Scientist: The target is a carbonic anhydrase from Streptomyces, possibly just one domain of it. What is the site like?

Colleague: It spans strands, helices and loops, with many nonpolar side chains and a few charged ones. Structures and binding changes alike are computed here, not measured.

Scientist: The target sequence is MVLGHQRCGAVKAAYESLRDGEPLPGNLQAIVKALQPAYEQAVSEGGADPVETMTRAQVTLTAADLRSNQDLAPLVGKGALAVVGAYYSFDTGKVEVLVGAPS

The starting binder, an 86-residue minibinder, is SNKLFEKNLDKIAKFAFKRAKKIVKKIAKENGFEDLEVEDEDLHLGIVIAILKSDGTFEVSASVLYFSEKNKIAKDLHLYLGTLKV

In silico complex, binder last:
């Protein structure tokens, strides 16, 4: 399971840093770089809550990368491994499946 | 197989988050940060691994990022979170 959650501080900090062009101090900057693809997707999609959009994007991008990994993809293809991307809401206590759920 | 995992995704997520928060608080205390407040927003659970055992329980582990801009801390951890009965 790739798990994102509502009001993630790392995502918020990365969003604000990339939006404003203000680097985070020290080793925190590595987190901004890791989240840049999710930021770019969030900005492209638009919406009222870019931090939440970015959180969901990070989940879906990470799950896609795991599902396409050379060593994991055969296990996923034959049902030996499930890779699910999910979002957890603190307000509702509900988990939303974003990717990898069987239909 | 995967049906039990898919049926219990919310239980696994809640368990993983609750266990991760408790363990991060313990690690902080053990490393001399006794008064470190760990908020829900400070945790990022990236990859949660749930392994189904023959007795129908899950063994749960995760990659966890503790990230606090307030405390100027970013710590990447690989944690055993425990076993979950479903």
């Amino acid at each position: 399971m790739v798990l994102g959650h509502q009001r993630c501080g790392a995502v918020k900090a990365a969003y604000e840093s990339l939006r404003d062009g203000e680097p985070l101090p020290g080793n925190l900057q590595a987190i901004v770089k890791a989240l840049q693809p999710a930021y770019e997707q969030a900005v492209s999609e638009g919406g009222a809550d870019p931090v939440e959009t970015m959180t969901r994007a990070q989940v879906t991008l990470t799950a896609a990368d795991l599902r396409s990994n050379q060593d994991l993809a055969p296990l996923v293809g034959k049902g030996a491994l499930a890779v699910v991307g999910a979002y957890y809401s603190f307000d509702t206590g509900k988990v939303e499946v974003l990717v990898g759920a069987p239909s | 197989s995967n049906k039990l995992f898919e049926k219990n995704l919310d239980k696994i997520a809640k368990f993983a988050f609750k266990r991760a928060k408790k363990i991060v608080k313990k690690i902080a205390k053990e490393n001399g940060f006794e008064d470190l407040e760990v908020e829900d927003e400070d945790l990022h659970l990236g990859i949660v691994i749930a392994i189904l055992k023959s007795d129908g329980t899950f063994e749960v582990s995760a990659s966890v990022l503790y990230f606090s801009e307030k405390n100027k801390i970013a710590k990447d951890l690989h944690l055993y979170l425990g076993t979950l009965k479903v």

The first candidate has E6H and D40T. Binder E6, in helix 1, touches target P102, and loop residue D40 touches target F90. How does it stack up against the start?

Colleague: Roughly level in predicted binding, so the start stays the best design so far. H6 and T40 keep the same partners, suggesting neither contact needs an acid.

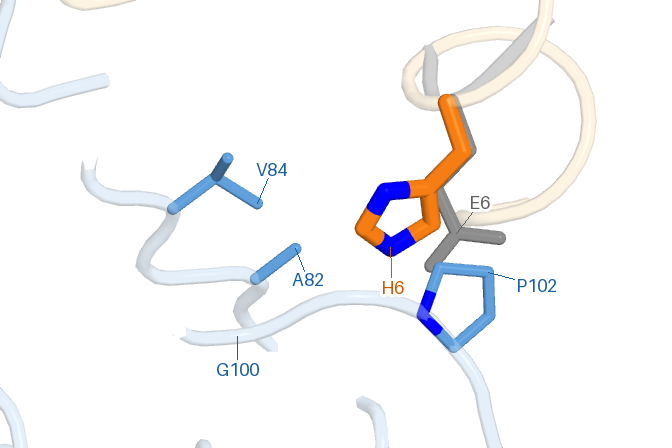
E6H near target V84 and P102, with the old side chain gray, the new one orange and target residues blue. Only one of the repeated predictions is pictured each time, with dashes for its possible hydrogen bonds; a bond that most other predictions lack is treated as absent in the text.

Scientist: Next are K14R and F67W. Binder K14 touches target Y88 and G93, hydrogen-bonding to the G93 backbone. F67, on strand 2, lies against target G9, A10, A13, L28 and I31. Is this worth synthesizing for tighter binding?

Colleague: Probably not; predicted binding looks unchanged. R14 keeps the hydrogen bond, while W67 gains target L24 but gives up G9 and I31. The larger ring seems merely to trade contacts.

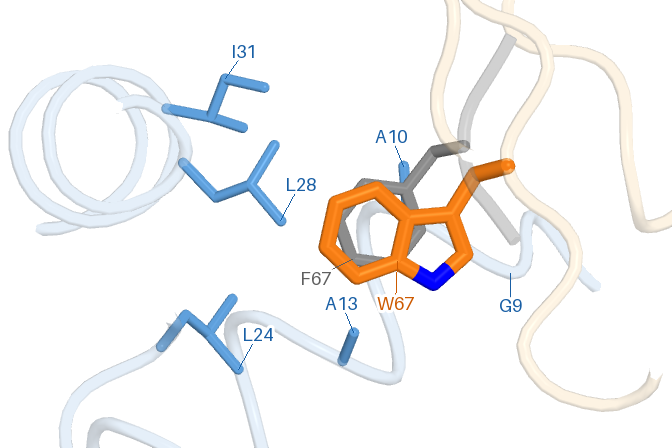
F67W among target A10, A13, L24, L28 and I31.

Scientist: Does F67L with I73V weaken the interaction? F67 covers that same helical patch, and I73, on strand 3, grazes target L28.

Colleague: No, the modelled interaction is essentially unaffected. L67 retains only target A10 and L28, and V73 has no lasting contact. Binder L9 and A13 gain contacts elsewhere, which may compensate.

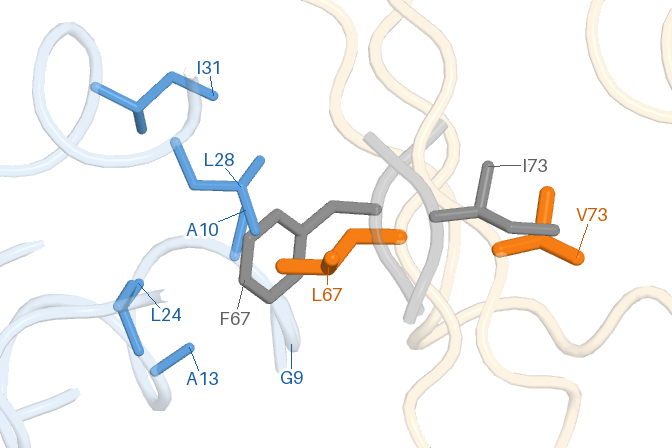
F67L and I73V near target A10, L28 and I31.

Scientist: If we make G46T, F67I and A74S, do we lose affinity? Binder G46 forms a backbone hydrogen bond with target L3, F67 is as before, and A74 brushes target N27 and L28.

Colleague: Yes, predicted affinity falls. T46 keeps the bond, S74 stays marginal, and binder I47 loses target L66. I67 touches the same residues as the tolerated leucine, so its smaller footprint alone is an unlikely explanation.

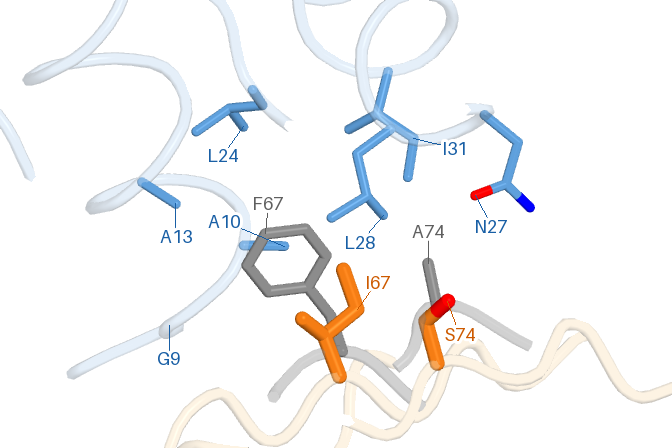
F67I and A74S near target A10, N27 and L28.

Scientist: In helix 1, binder A13 touches target L3, and F17 touches target H5, Y88 and F90. Are A13V and F17Y predicted to strengthen or weaken binding?

Colleague: Predicted to weaken it, so we still keep the start. V13 adds target M1, Y88 and V95, and Y17 adds L3. These contacts don't explain the loss, though crowding or a partly buried hydroxyl might.

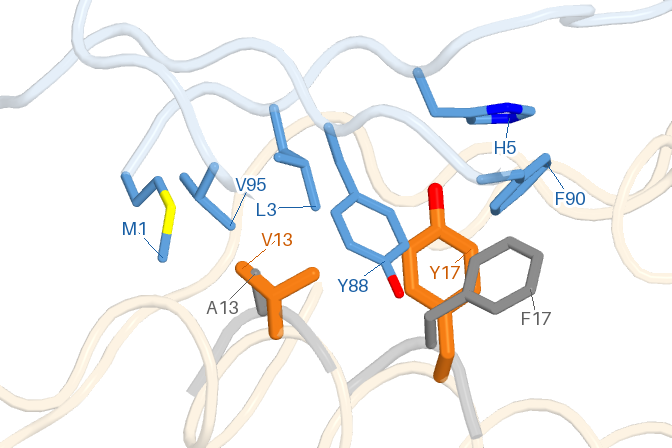
F17Y and A13V beside target M1, L3, Y88 and V95.

Scientist: Now E6F and G46M, where E6 touches target P102 and G46 bonds to the target L3 backbone. How does this stack up?

Colleague: Ahead in predicted binding, so both edits carry forward. F6 reaches target A82 and V84 as well as P102. M46 keeps the backbone bond and adds side-chain contact with L3, and binder D10 gains a salt bridge to target K94. Burying nonpolar surface plausibly helps, though the edits aren't separated.

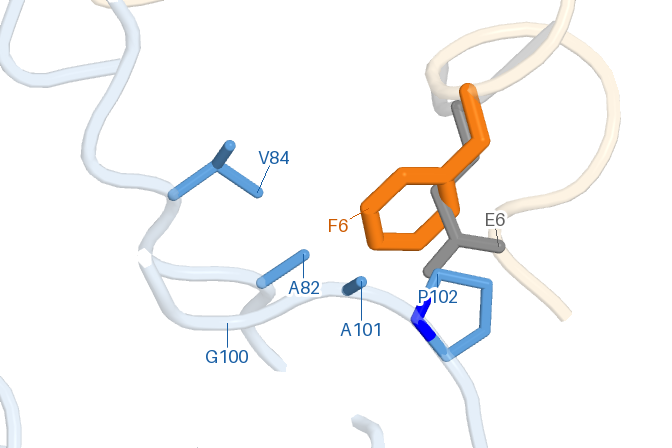
E6F beside target A82, V84 and P102.

Scientist: Binder V48, on strand 1, pairs with the backbone of target M1 and touches M1 and L3. Is V48F worth synthesizing?

Colleague: No, it is predicted to bind worse than the best design so far. F48 keeps those contacts, but binder N2 and F5 lose target A82, and F5 loses V84. In this setting, the ring may nudge helix 1 aside.

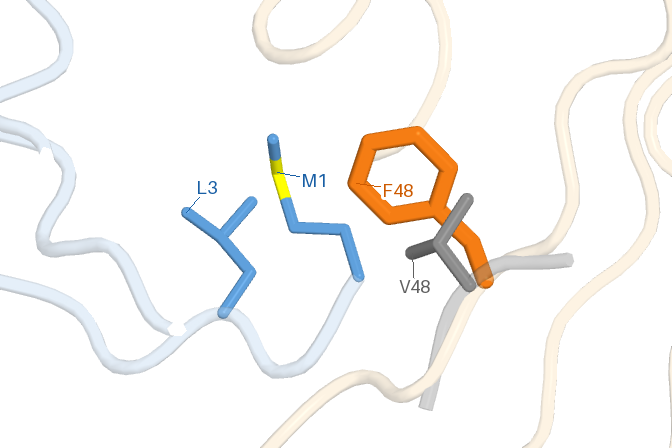
V48F beside target M1 and L3.

Scientist: Further along that strand, A50 has no lasting contact with the target. Does A50I weaken the interaction?

Colleague: No, the modelled interaction tightens, and this becomes the best design so far. I50 reaches target M1, while binder F6 trades target A82 for V97 and A101. The longer nonpolar side chain probably covers methionine surface that alanine cannot reach.

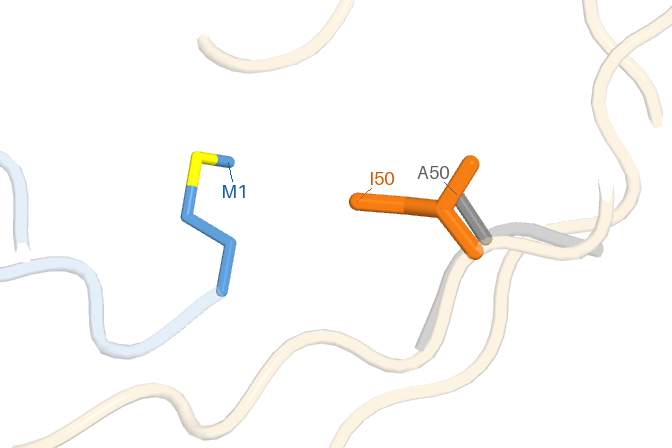
A50I beside target M1.

Scientist: If we make the loop edits E34K and H44A, do we lose affinity? Binder E34 stays clear of the target, while H44 touches target C8, A10 and L35.

Colleague: No, predicted affinity is kept, though neither edit is adopted. K34 also stays clear, and A44 only skims target H5, C8 and A10. The histidine ring appears dispensable.

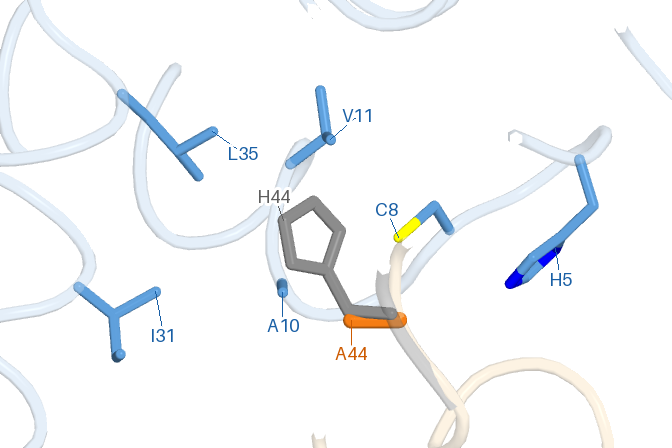
H44A near target H5, C8, A10 and L35.

Scientist: Take F6E, H44D and I50P. Binder F6 covers target V84, V97, A101 and P102, H44 is as before, and I50 touches target M1. Stronger or weaker?

Colleague: Predicted to be far weaker. E6 retains only P102, D44 loses L35, and P50 loses M1. Nonpolar contact shrinks, an acid sits against uncharged C8 and A10, and proline may disrupt the strand. Any of these could contribute.

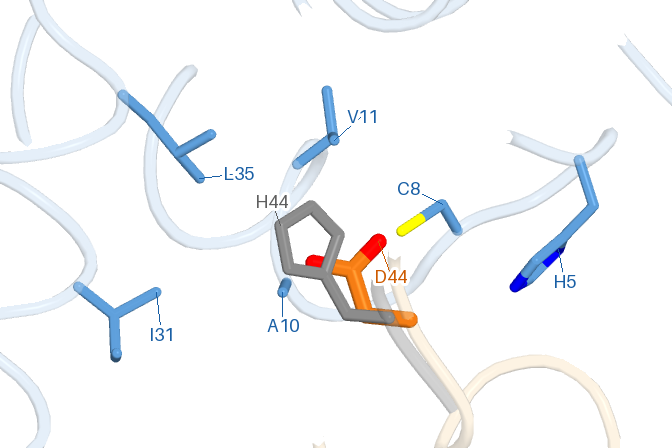
H44D near target C8, A10 and L35.

Scientist: How do I12M and E69Q stack up? Binder I12 grazes target M1, and loop residue E69 sits near target E16, which shares its negative charge.

Colleague: Roughly level with the best design so far in the prediction, so they are left out. M12 remains marginal, and Q69 touches target A13. Removing the like charge brings no evident gain here.

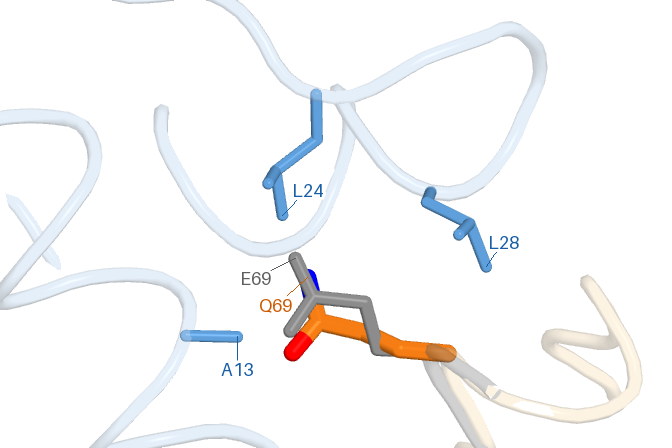
E69Q near target A13, L24 and L28.

Scientist: Is a candidate with D10W, L43S and M46Y worth synthesizing? Binder D10 forms a salt bridge with target K94 and a hydrogen bond to the V95 backbone. L43 and M46 bond through their backbones to target H5 and L3, respectively.

Colleague: No, it is expected to bind much worse. S43 and Y46 keep their bonds, but W10 loses both polar links and only brushes target G93 and V95. Binder F17 also loses target F90. Losing the aspartate is a plausible cause, although it isn't tested alone.

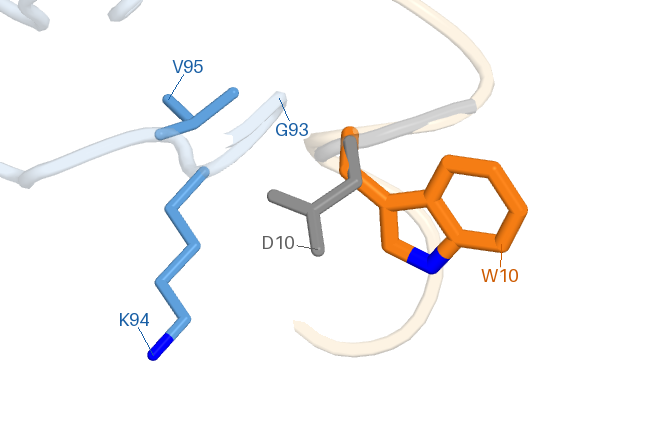
D10W near target G93, K94 and V95.

Scientist: Do L65F and F67Y weaken the interaction? Both strand 2 residues touch target I31, and F67 also covers G9, A10, A13 and L28.

Colleague: Yes, they weaken the modelled interaction. F65 moves to target A10, and Y67 keeps its partners except I31. Tolerated candidates also lose I31 from position 67, but they retain L65, so losing it from both positions may be the cost.

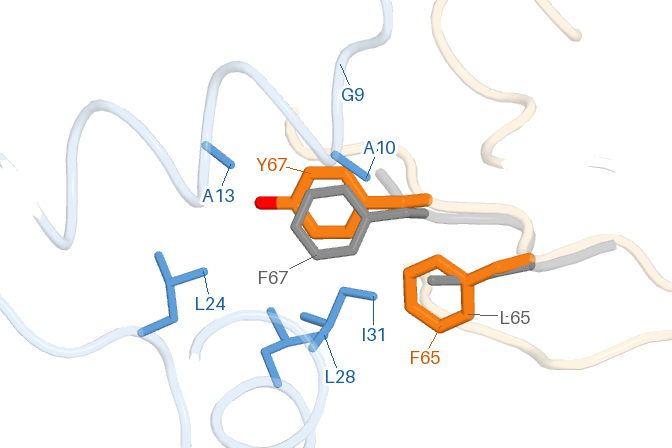
F67Y and L65F near target A10, L28 and I31.

Scientist: If we combine H44A, V48F and E69K, do we lose affinity? Binder H44 touches target C8, A10 and L35, V48 lies along target M1 and L3, and E69 is near target E16.

Colleague: No, we gain predicted affinity, and all three carry forward. A44 makes only light contact, F48 keeps its partners, and K69 touches target L24. Binder M46 now meets target L3 and H5, and I47 gains T62. Lysine may suit the neighborhood of E16, though no salt bridge appears. V48F is unfavorable alone on an earlier design, so its effect may depend on context, or the other edits may outweigh it.

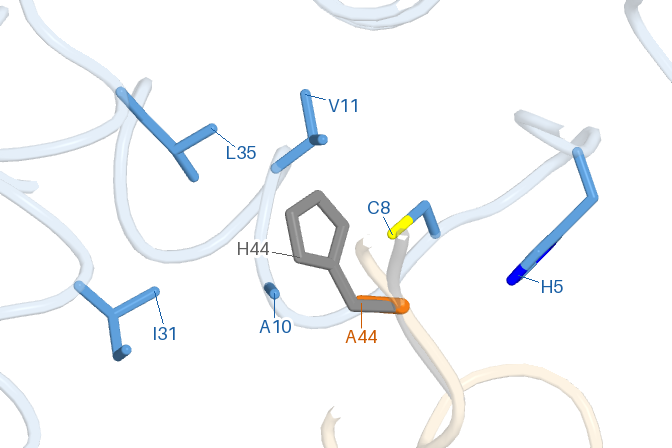
H44A near target H5, C8, A10 and L35.

Scientist: Binder E41 touches target R7 and bonds backbone to backbone with G9. I47, on strand 1, rests against target T62 and L66. Do E41L and I47A strengthen or weaken binding?

Colleague: They are predicted to weaken it sharply. L41 keeps its contacts and adds target F90, but no longer offers a negative charge to R7. A47 loses T62 and L66, probably leaving a gap. Either edit could be responsible.

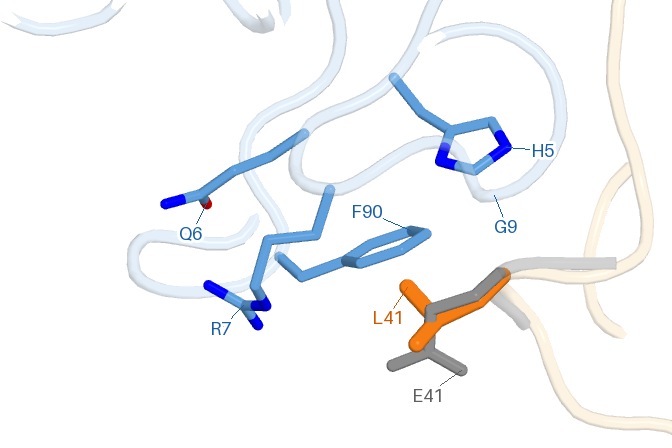
E41L near target R7, G9 and F90.

Scientist: Binder M46 bonds to the target L3 backbone and touches L3 and H5. How does M46N stack up?

Colleague: Roughly level in predicted binding, so methionine stays. N46 keeps only the backbone bond, while binder A13 and F17 regain target Y88. The methionine side chain seems replaceable, which hints that F6 supplies more of their earlier joint gain.

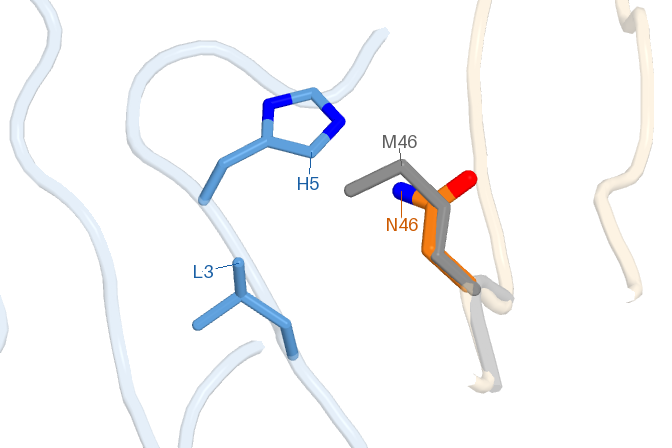
M46N beside target L3 and H5.

Scientist: Binder L45, in the same loop, touches target Q58. Is L45N worth synthesizing?

Colleague: Probably not; predicted binding looks unchanged. N45 only grazes target L35 and Q58, and binder I47 loses T62, so the leucine's contact appears to matter little.

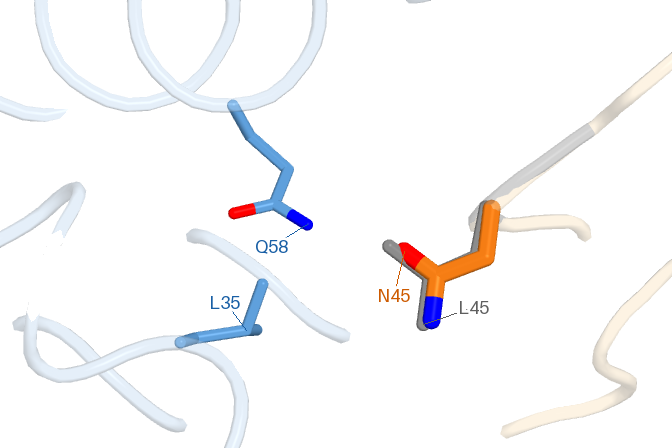
L45N near target L35 and Q58.

Scientist: Which design is best overall?

Colleague: The one with E6F, H44A, G46M, V48F, A50I and E69K. It is predicted to bind far better than the start, with a confidently modelled interface. Its sequence is SNKLFFKNLDKIAKFAFKRAKKIVKKIAKENGFEDLEVEDEDLALMIFIIILKSDGTFEVSASVLYFSKKNKIAKDLHLYLGTLKV

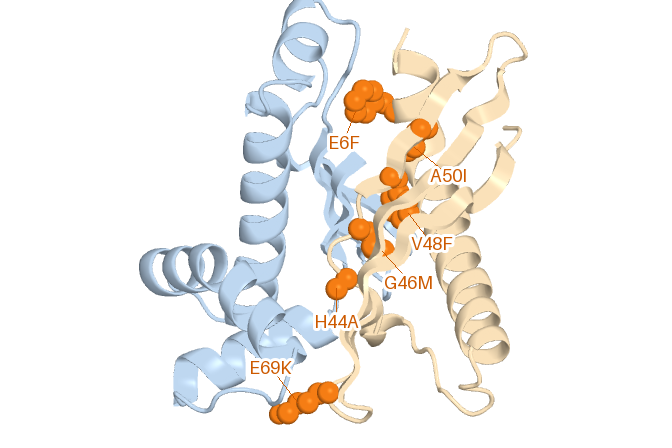
The final complex, with the target pale blue, the binder pale orange and side chains that differ from the start as orange spheres.

Scientist: So what does this target want from a binder?

Colleague: The predictions favor backbone hydrogen bonds from binder positions 41, 43, 46 and 48 to target G9, H5, L3 and M1, flanked by nonpolar side chains. The clearest single gain is isoleucine at 50, against target M1. They also favor phenylalanine at 6 over target V84, V97, A101 and P102, isoleucine at 47 against target L66, and leucine at 65 against target I31, though that evidence comes from combined edits.

Aspartate at binder 10 near target K94, glutamate at 41 near target R7 and lysine at 69 look worth keeping. Positions 40, 44, 45 and 46 accept some substitutions, and 67 tolerates leucine or tryptophan in place of phenylalanine. The predictions discourage shrinking 47, putting proline at 50 or tryptophan at 10, and enlarging 13 and 17 or 65 and 67 together. Phenylalanine at 48 is favored only in combination with other edits.